# Side-chain replacements in a nanobody against a Rhodospirillales membrane protein

The target was a membrane protein from Rhodospirillales, possibly represented here by a single domain.

Target sequence: MQWTWDDTKDRRNRAKHGLPLSMGEVGLNDPLAISVPDPHPDGDRWISICAVGGRTVVVVHTWPDDGDREEAVGRIISVRPATSHERKRYEDGG

The site combined a strand (Ile34 to Pro37), the helix and loop preceding it (Leu28 to Ala33), Trp46 on another strand, a loop from Trp63 to Asp68, and the terminal Gly93 and Gly94. It offered hydrophobic side chains, acidic groups and accessible backbone.

Starting binder, a 125-residue nanobody: QVQLQESGGGLVQAGGSLRLSCAASGRTSSIVVTGWFRQAPGKEREFVAAIMWGPSITKYVDSVKGRFTISRDNSKNTVYLEMNSLKPEDTAVYYCGAATYYINDSSRLEYYKYWGQGTQVTVSS

The predicted pose of the binder on its target:
Amino acid sequence: MQWTWDDTKDRRNRAKHGLPLSMGEVGLNDPLAISVPDPHPDGDRWISICAVGGRTVVVVHTWPDDGDREEAVGRIISVRPATSHERKRYEDGG
Amino acid sequence: QVQLQESGGGLVQAGGSLRLSCAASGRTSSIVVTGWFRQAPGKEREFVAAIMWGPSITKYVDSVKGRFTISRDNSKNTVYLEMNSLKPEDTAVYYCGAATYYINDSSRLEYYKYWGQGTQVTVSS
Repeated sequence: MQWTWDDTKDRRNRAKHGLPLSMGEVGLNDPLAISVPDPHPDGDRWISICAVGGRTVVVVHTWPDDGDREEAVGRIISVRPATSHERKRYEDGG
Repeated sequence: QVQLQESGGGLVQAGGSLRLSCAASGRTSSIVVTGWFRQAPGKEREFVAAIMWGPSITKYVDSVKGRFTISRDNSKNTVYLEMNSLKPEDTAVYYCGAATYYINDSSRLEYYKYWGQGTQVTVSS
């Protein structure tokens, strides 16, 4: 799985949340990440609760239909700090 | 509240085929992963295969790779396990389970929240 993102969205995410979208790529490689569908009119969105360097973050991203291929490309849409409830969900395993 | 019902089990000769079905009802939109497990007498329930309700992501235990295929029909809220080249060691009660979130290790029993009652598969030598 390869990850990409829009540079304009990265700038907006840094301004809004203080985090780069590239942190989402690290978080999505967390083997303990918890992912749920994010119903959206555009479809194909997911919310993943991930650990990055001792922090818990929430990543909104796509997950393409061929997502188990090495060359598959997903898009990172936003990254933000997890709330205390989301961190607890991650620590409890779901 | 998700209910699961397995069907399609039976008696078959070694080398034969069976197709198991796992029909889901209730809040089926909350299902993210459906998995198949099996339990032979005197053994612990073991992972067989899992399928994600979204991307084409499937996982199999090594002993069934190339013989079993997991698939789904979203319009029927049903997951299938196509079992080919069956062996006597495949004899077990087969259970389907469902989980409401995705994690990388979908082979763990405690990950699945909802379970069916099982269907018997018996493979004669």

Numbering runs sequentially along each chain and follows no antibody scheme. Initially, the binder's CDR1 and CDR2 loops met the target's tryptophans, while CDR3 lay along the Ile34 strand. Each round modified the best design so far, called the parent. All structures and changes in binding were predicted, and none was measured.

## Round 1: Ser56Pro + Tyr101Ser

With Ser56Pro + Tyr101Ser, predicted association was strongly disfavored relative to the parent, and no reliable complex emerged. In CDR2, Ser56 had hydrogen-bonded to the backbone of target Asp65. In CDR3, Tyr101 had rested against target Ile34 and Gly94 and hydrogen-bonded to Gly93. Proline lacks a backbone NH and serine lacks a ring, so either could have been responsible.

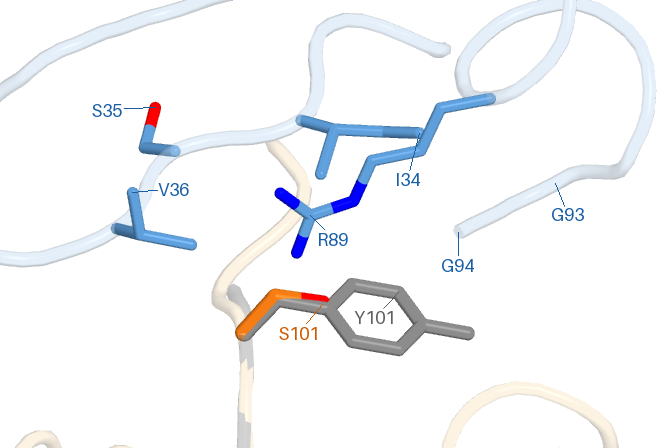
Tyr101Ser near target Ile34, Gly93 and Gly94, with the old side chain gray, the new one orange and target residues blue. Dashes in these pictures mark polar contacts in a single prediction; a bond that most other predictions lack is treated as absent in the text.

## Round 2: Ile103Val

The Ile103Val interface was predicted to bind worse. Ile103 of CDR3 had leaned on target Ile34, whereas the shorter valine only grazed Ala33. Binder Ser56 also lost its side-chain hydrogen bond to Asp65. In this parent, nothing appeared to compensate for the reduced packing.

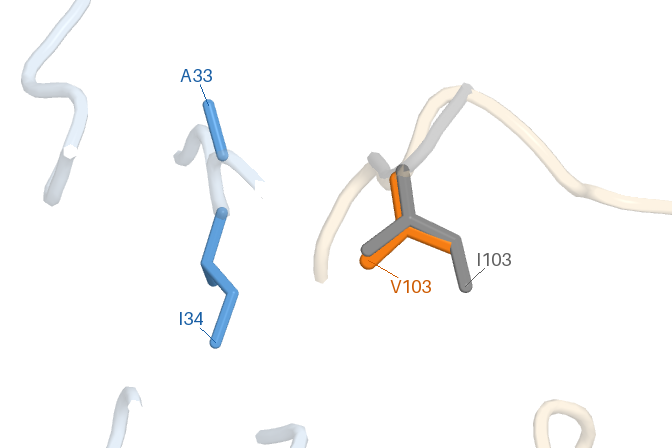
Ile103Val beside target Ala33 and Ile34.

## Round 3: Tyr101Trp

The modelled affinity of Tyr101Trp came out far behind the parent's, with no dependable placement on the target. The larger indole may not have fitted where tyrosine lay against target Ile34 and Gly94.

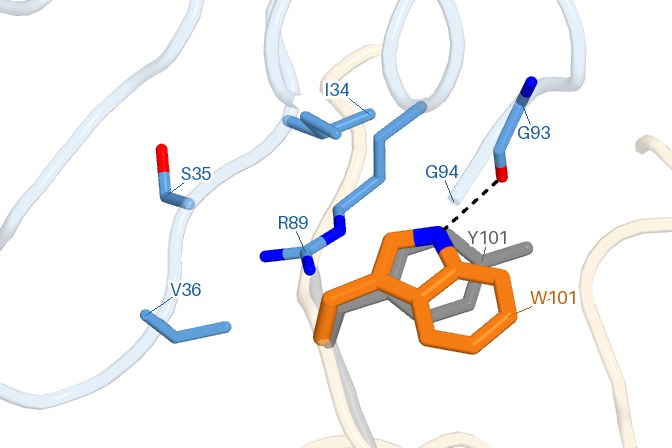
Tyr101Trp near target Ile34, Arg89, Gly93 and Gly94.

## Round 4: Tyr101Phe + Ile103Val

The computed effect of Tyr101Phe + Ile103Val was strongly positive for binding, and this variant became the parent. Phe101 gave up the hydroxyl's hydrogen bond but lay against target Ile34, Gly93 and Gly94, while Val103 shifted to Leu32. Binder Asn104 gained hydrogen bonds to the backbone of Leu28 and Ala33, and binder Thr58 gained one to Asp68.

Because valine alone had been unfavorable, phenylalanine made the difference in this background, although it was never tested without valine. Removing the hydroxyl may have let CDR3 settle more closely along the target.

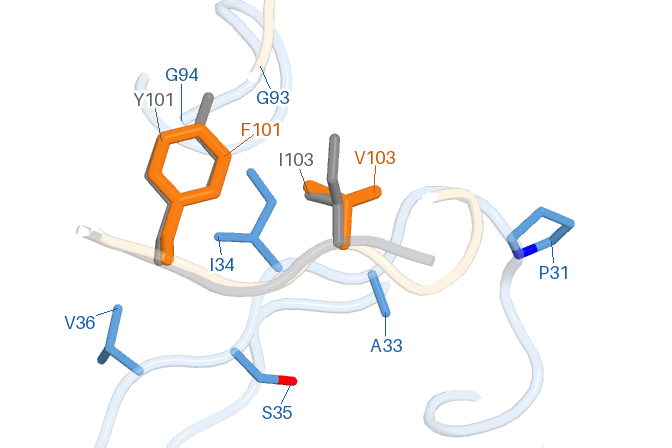
Tyr101Phe + Ile103Val with target Ala33, Ile34, Gly93 and Gly94.

## Round 5: Met52Tyr + Ile57Arg

With Met52Tyr + Ile57Arg, the binder was predicted to bind far less tightly and could not be placed reliably. In CDR2, Met52 had contacted target Trp46 and Trp63, and Ile57 had touched Trp63, Gly67 and Asp68. A rigid ring or a charged group may have disturbed this largely hydrophobic patch.

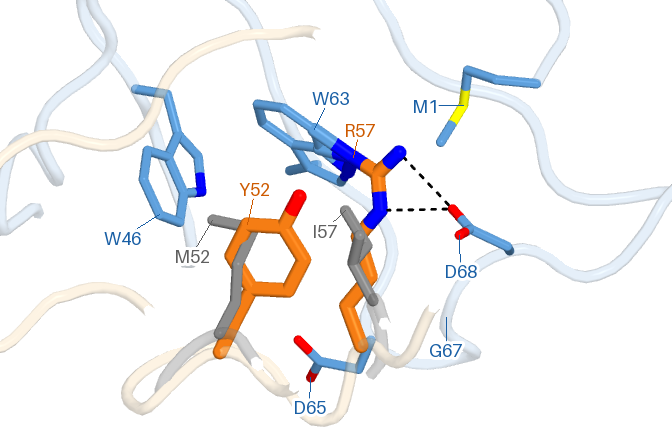
Met52Tyr + Ile57Arg near target Trp46, Trp63 and Asp68.

## Round 6: Asp105Asn + Tyr111Trp

Asp105Asn + Tyr111Trp hindered predicted binding. Both positions lie in CDR3. Asn105 kept the backbone hydrogen bond to target Pro31 and added packing there, while Trp111, like tyrosine, only brushed Leu32 and Gly93. These contacts did not explain the decline.

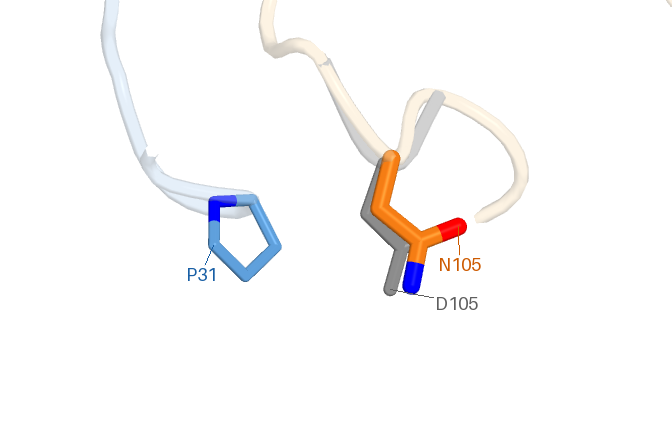
Asp105Asn beside target Pro31.

## Round 7: Val32Ser + Phe101Lys

For Val32Ser + Phe101Lys, computed association was heavily disfavored, and the binding geometry was uncertain. The binder's Val32, in CDR1, had sat against target Pro37 and Trp46, and Phe101 against Ile34 and the terminal glycines. Both replacements put polar groups at nonpolar contacts, where shedding water would probably be costly.

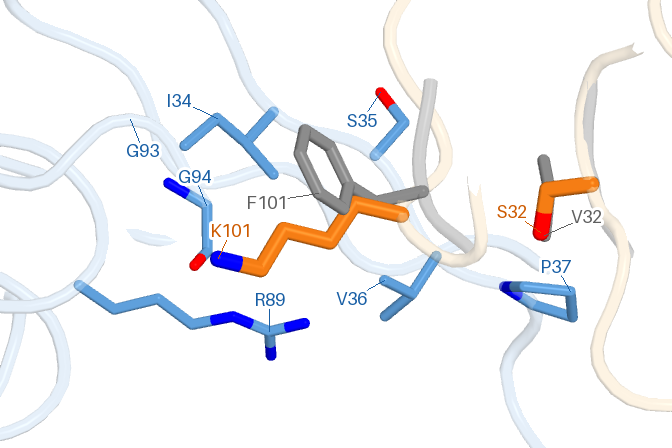
Val32Ser + Phe101Lys laid onto the parent's pose, near target Ile34, Pro37 and Gly94.

## Round 8: Pro55Ile + Val103Met

The Pro55Ile + Val103Met interface was predicted to bind far worse, and no credible arrangement was found. Pro55 of CDR2 had nestled against target Trp46 and Trp63, and Val103 against Leu32. Both replacements were hydrophobic, so the loss of proline's backbone restraint or methionine's extra length was a likelier cause than polarity.

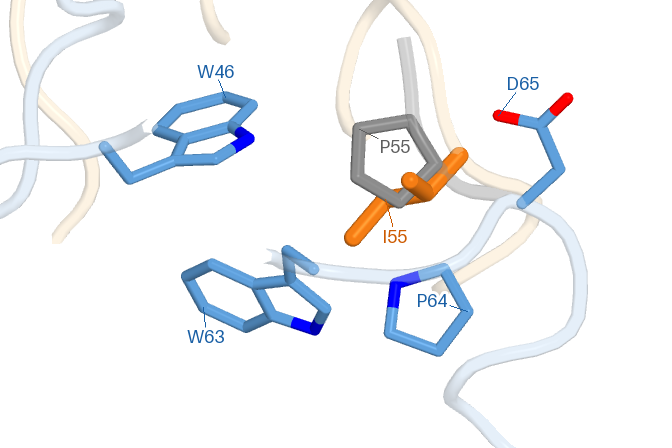
Pro55Ile near target Trp46, Trp63 and Asp65.

## Round 9: Tyr102Asn + Asn104Tyr

The expected affinity of Tyr102Asn + Asn104Tyr fell far behind, without a reliable model of the complex. In CDR3, Tyr102 had paired with the backbone of target Ser35 and contacted Ser35 and Trp63. Asn104 had touched Pro31 and hydrogen-bonded to the backbone of Leu28, Asp30 and Ala33. The swap removed both an aromatic contact and a compact hydrogen-bonding amide.

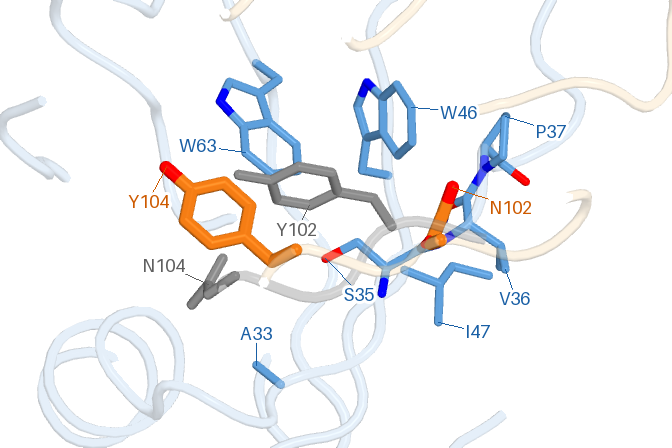
Tyr102Asn + Asn104Tyr laid onto the parent's pose, near target Ala33, Ser35 and Trp63.

## Round 10: Phe101Leu

The computed effect of Phe101Leu was negative for binding. Leucine still reached target Ile34 and Gly94 but lost Gly93, and binder Ile57 lost contact with Asp68. A branched side chain probably covered this surface less well than a flat ring.

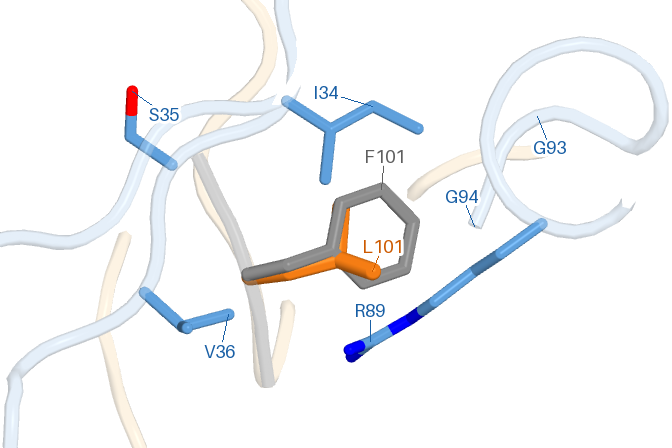
Phe101Leu near target Ile34, Gly93 and Gly94.

## Round 11: Tyr102Asn

With Tyr102Asn alone, the binder was predicted to bind much less tightly and had no well-defined position. Asparagine could in principle retain the backbone pairing with target Ser35, so the missing ring against Trp63 was the likelier cause. This replacement could by itself account for round 9.

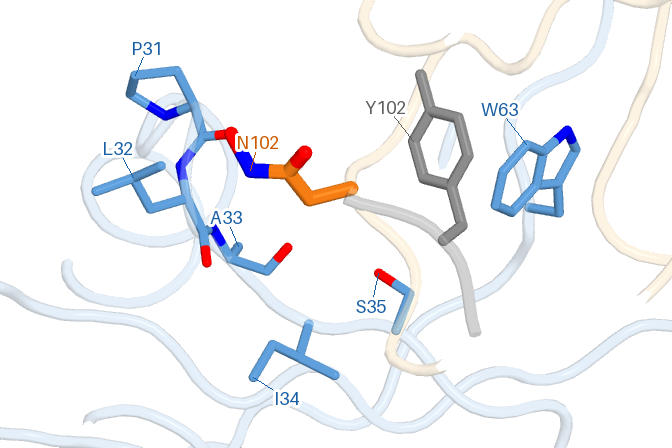
Tyr102Asn near target Ser35 and Trp63.

## Round 12: Thr100Asn

Thr100Asn helped predicted binding and was carried into the new parent. Both side chains at this CDR3 position made only marginal contact with target Val36, and binder Tyr102 lost its packing against Ser35. The contacts did not account for the gain, which may have arisen within the loop.

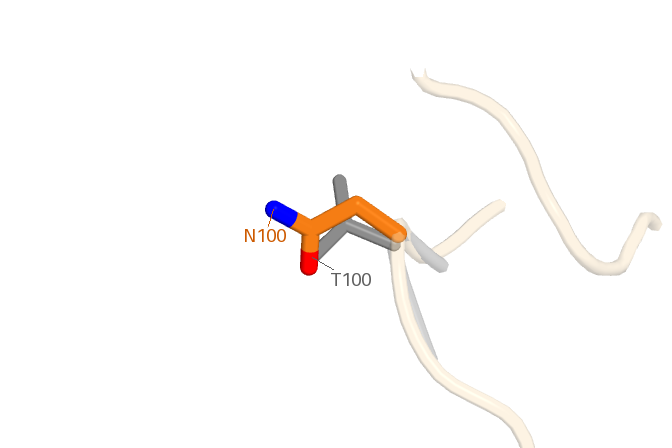
Thr100Asn, with no target residue close enough to be drawn.

## Round 13: Phe101Leu

For Phe101Leu in the Asn100 background, predicted association was disfavored relative to the parent. Both side chains contacted target Ile34 and Gly94, and binder Tyr102 regained Ser35. The repeated decline suggested that the quality of the ring's fit mattered more than the specific Gly93 contact.

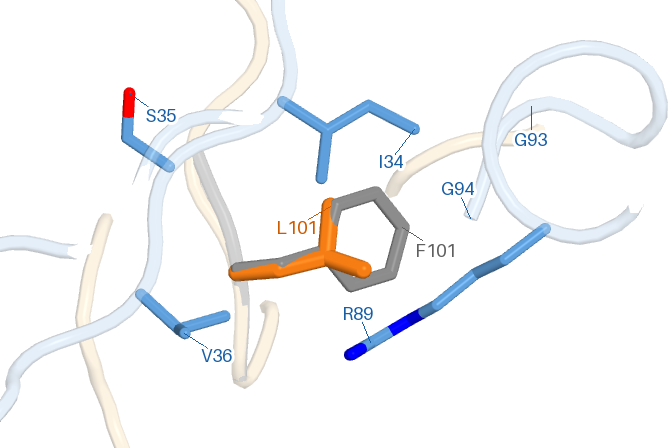
Phe101Leu in the Asn100 background, near target Ile34 and Gly94.

## Round 14: Phe101Tyr + Tyr111Arg

The Phe101Tyr + Tyr111Arg interface bound worse in the prediction. Tyr101 restored the hydrogen bond to the backbone of target Gly93, Arg111 pressed against Gly93, and binder Arg108 reached Leu32. The added contacts brought no net benefit. This agreed with a preference for phenylalanine, although Arg111 could also have been responsible.

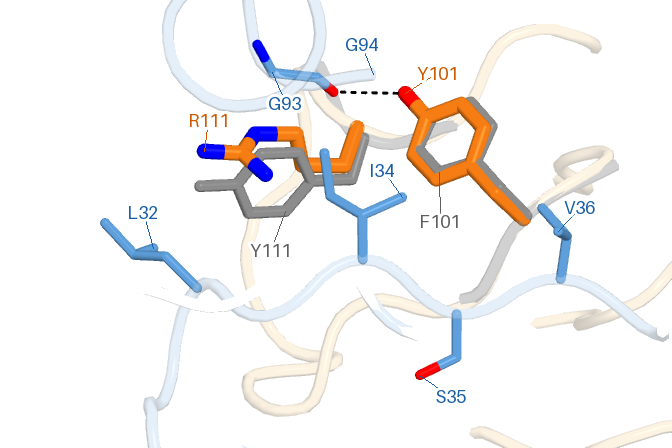
Phe101Tyr + Tyr111Arg near target Leu32, Ile34 and Gly93.

## Round 15: Tyr102Phe + Asn104Gln

The modelled affinity of Tyr102Phe + Asn104Gln came out behind the parent's. Phe102 preserved the contacts with target Ser35 and Trp63. Gln104 kept Pro31 and Ala33 but lost the hydrogen bonds to Leu28 and Asp30. The longer side chain probably misplaced its amide, though the replacements were not tested separately.

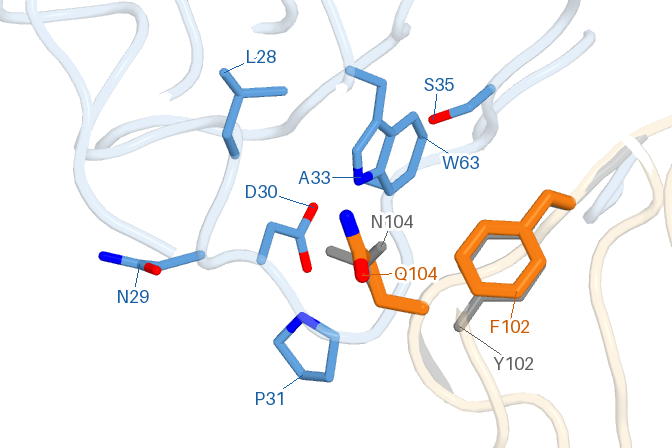
Tyr102Phe + Asn104Gln with target Leu28, Asp30, Ser35 and Trp63.

## Round 16: Val32Leu + Val103Leu

The computed effect of Val32Leu + Val103Leu was negative for binding. The binder's new Leu32 kept target Pro37 but lost Trp46, while Leu103 stayed on the target's Leu32. Binder Tyr102 and Arg108 gained packing, but Ser56 lost its side-chain hydrogen bond to Asp65. The larger side chains may have displaced the loops.

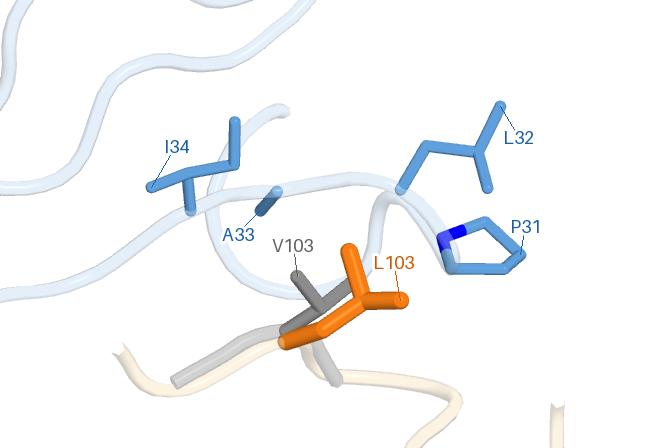
Val103Leu near target Leu32, Ala33 and Ile34.

## Round 17: Ser56Gly + Ile57Pro

With Ser56Gly + Ile57Pro, the binder was expected to bind less tightly. Gly56 paired with the backbone of target Pro64 instead of Asp65, and Pro57 kept Trp63 while trading Gly67 for Asp68. Binder Pro55 gained a backbone hydrogen bond to Trp46 but stopped packing against both tryptophans, and Thr58 lost its bond to Asp68. The rearranged CDR2 apparently gave up more than it gained.

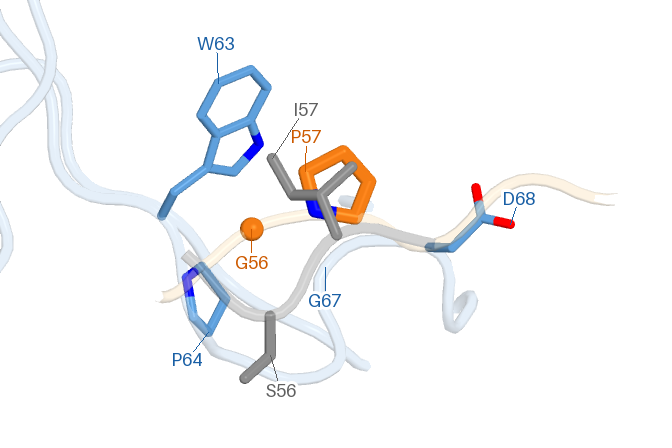
Ser56Gly + Ile57Pro near target Trp63, Pro64 and Asp68, with the parent laid onto the new pose.

## Round 18: Ser56Arg + Val103Tyr

Ser56Arg + Val103Tyr severely hindered predicted binding. Arg56 retained the backbone pairing with target Asp65 but lacked serine's side-chain bond. Tyr103 left Leu32 for Ile34 and Gly93, hydrogen-bonding to the latter. Its bulky ring may have crowded the surface used by binder Phe101.

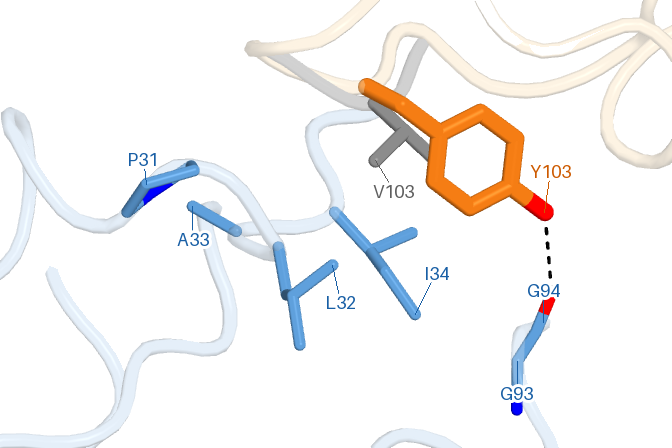
Val103Tyr near target Leu32, Ile34 and Gly93.

## Round 19: Trp53Ser + Ser56Arg

For Trp53Ser + Ser56Arg, predicted association was favored over the parent, and both replacements were kept. Position 53 in CDR2 made no persistent target contact with either side chain. Arg56 formed backbone hydrogen bonds with target Asp68 as well as Asp65, and binder Tyr111 settled against Gly93.

Arginine could complement this acidic loop, but no salt bridge appeared, and neither replacement was tested alone. The result pointed to Tyr103 as the likelier liability in round 18.

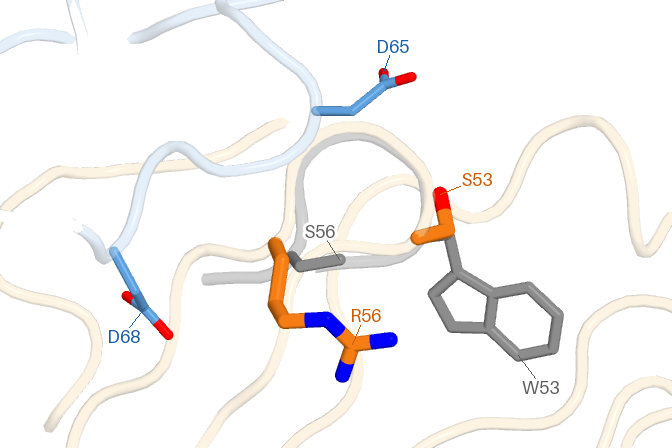
Trp53Ser + Ser56Arg with target Asp65 and Asp68.

## The resulting design

The best design carried Trp53Ser + Ser56Arg + Thr100Asn + Tyr101Phe + Ile103Val. It was predicted to bind far better than the starting nanobody, with a confidently modelled interface.

Final sequence: QVQLQESGGGLVQAGGSLRLSCAASGRTSSIVVTGWFRQAPGKEREFVAAIMSGPRITKYVDSVKGRFTISRDNSKNTVYLEMNSLKPEDTAVYYCGAANFYVNDSSRLEYYKYWGQGTQVTVSS

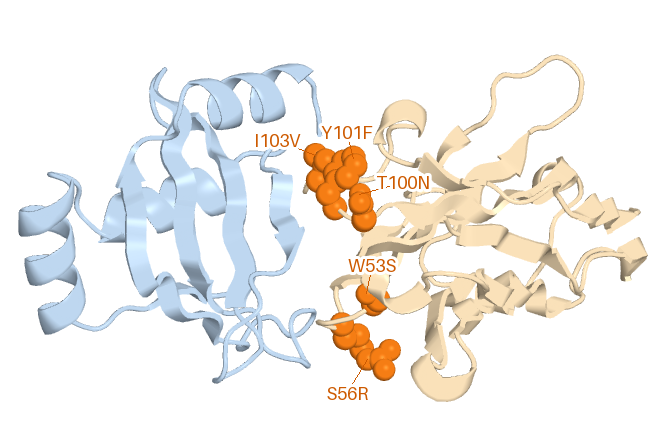
The final complex, with the target pale blue, the binder pale orange and side chains that differ from the start as orange spheres.

## What the predictions favored

In CDR3, the predictions favored phenylalanine at binder position 101, against target Ile34 and Gly94, and an aromatic residue at 102, with tyrosine retained against Trp63. Compact Val103 suited target Leu32 when accompanied by Phe101. Asn104 supplied a short amide for the backbone of Leu28 and Asp30, while the main chain at 102, 104 and 105 paired with Ser35, Ala33 and Pro31. Asparagine was preferred to threonine at 100 for reasons the contacts did not reveal.

Around target Trp46 and Trp63, the favored designs kept the binder's nonpolar Val32, Met52, Pro55 and Ile57, although the evidence came only from paired replacements. The target's acidic loop was held by the backbone of Arg56, introduced together with Ser53, and by Thr58.

The predictions argued against tryptophan or leucine at 101 and asparagine at 102. Less directly, they disfavored polar groups at nonpolar contacts, larger residues at 103 and 104, and new prolines at 56 or 57. Extra contacts did not guarantee better predicted binding, and a replacement that was unfavorable alone could belong to a favorable pair.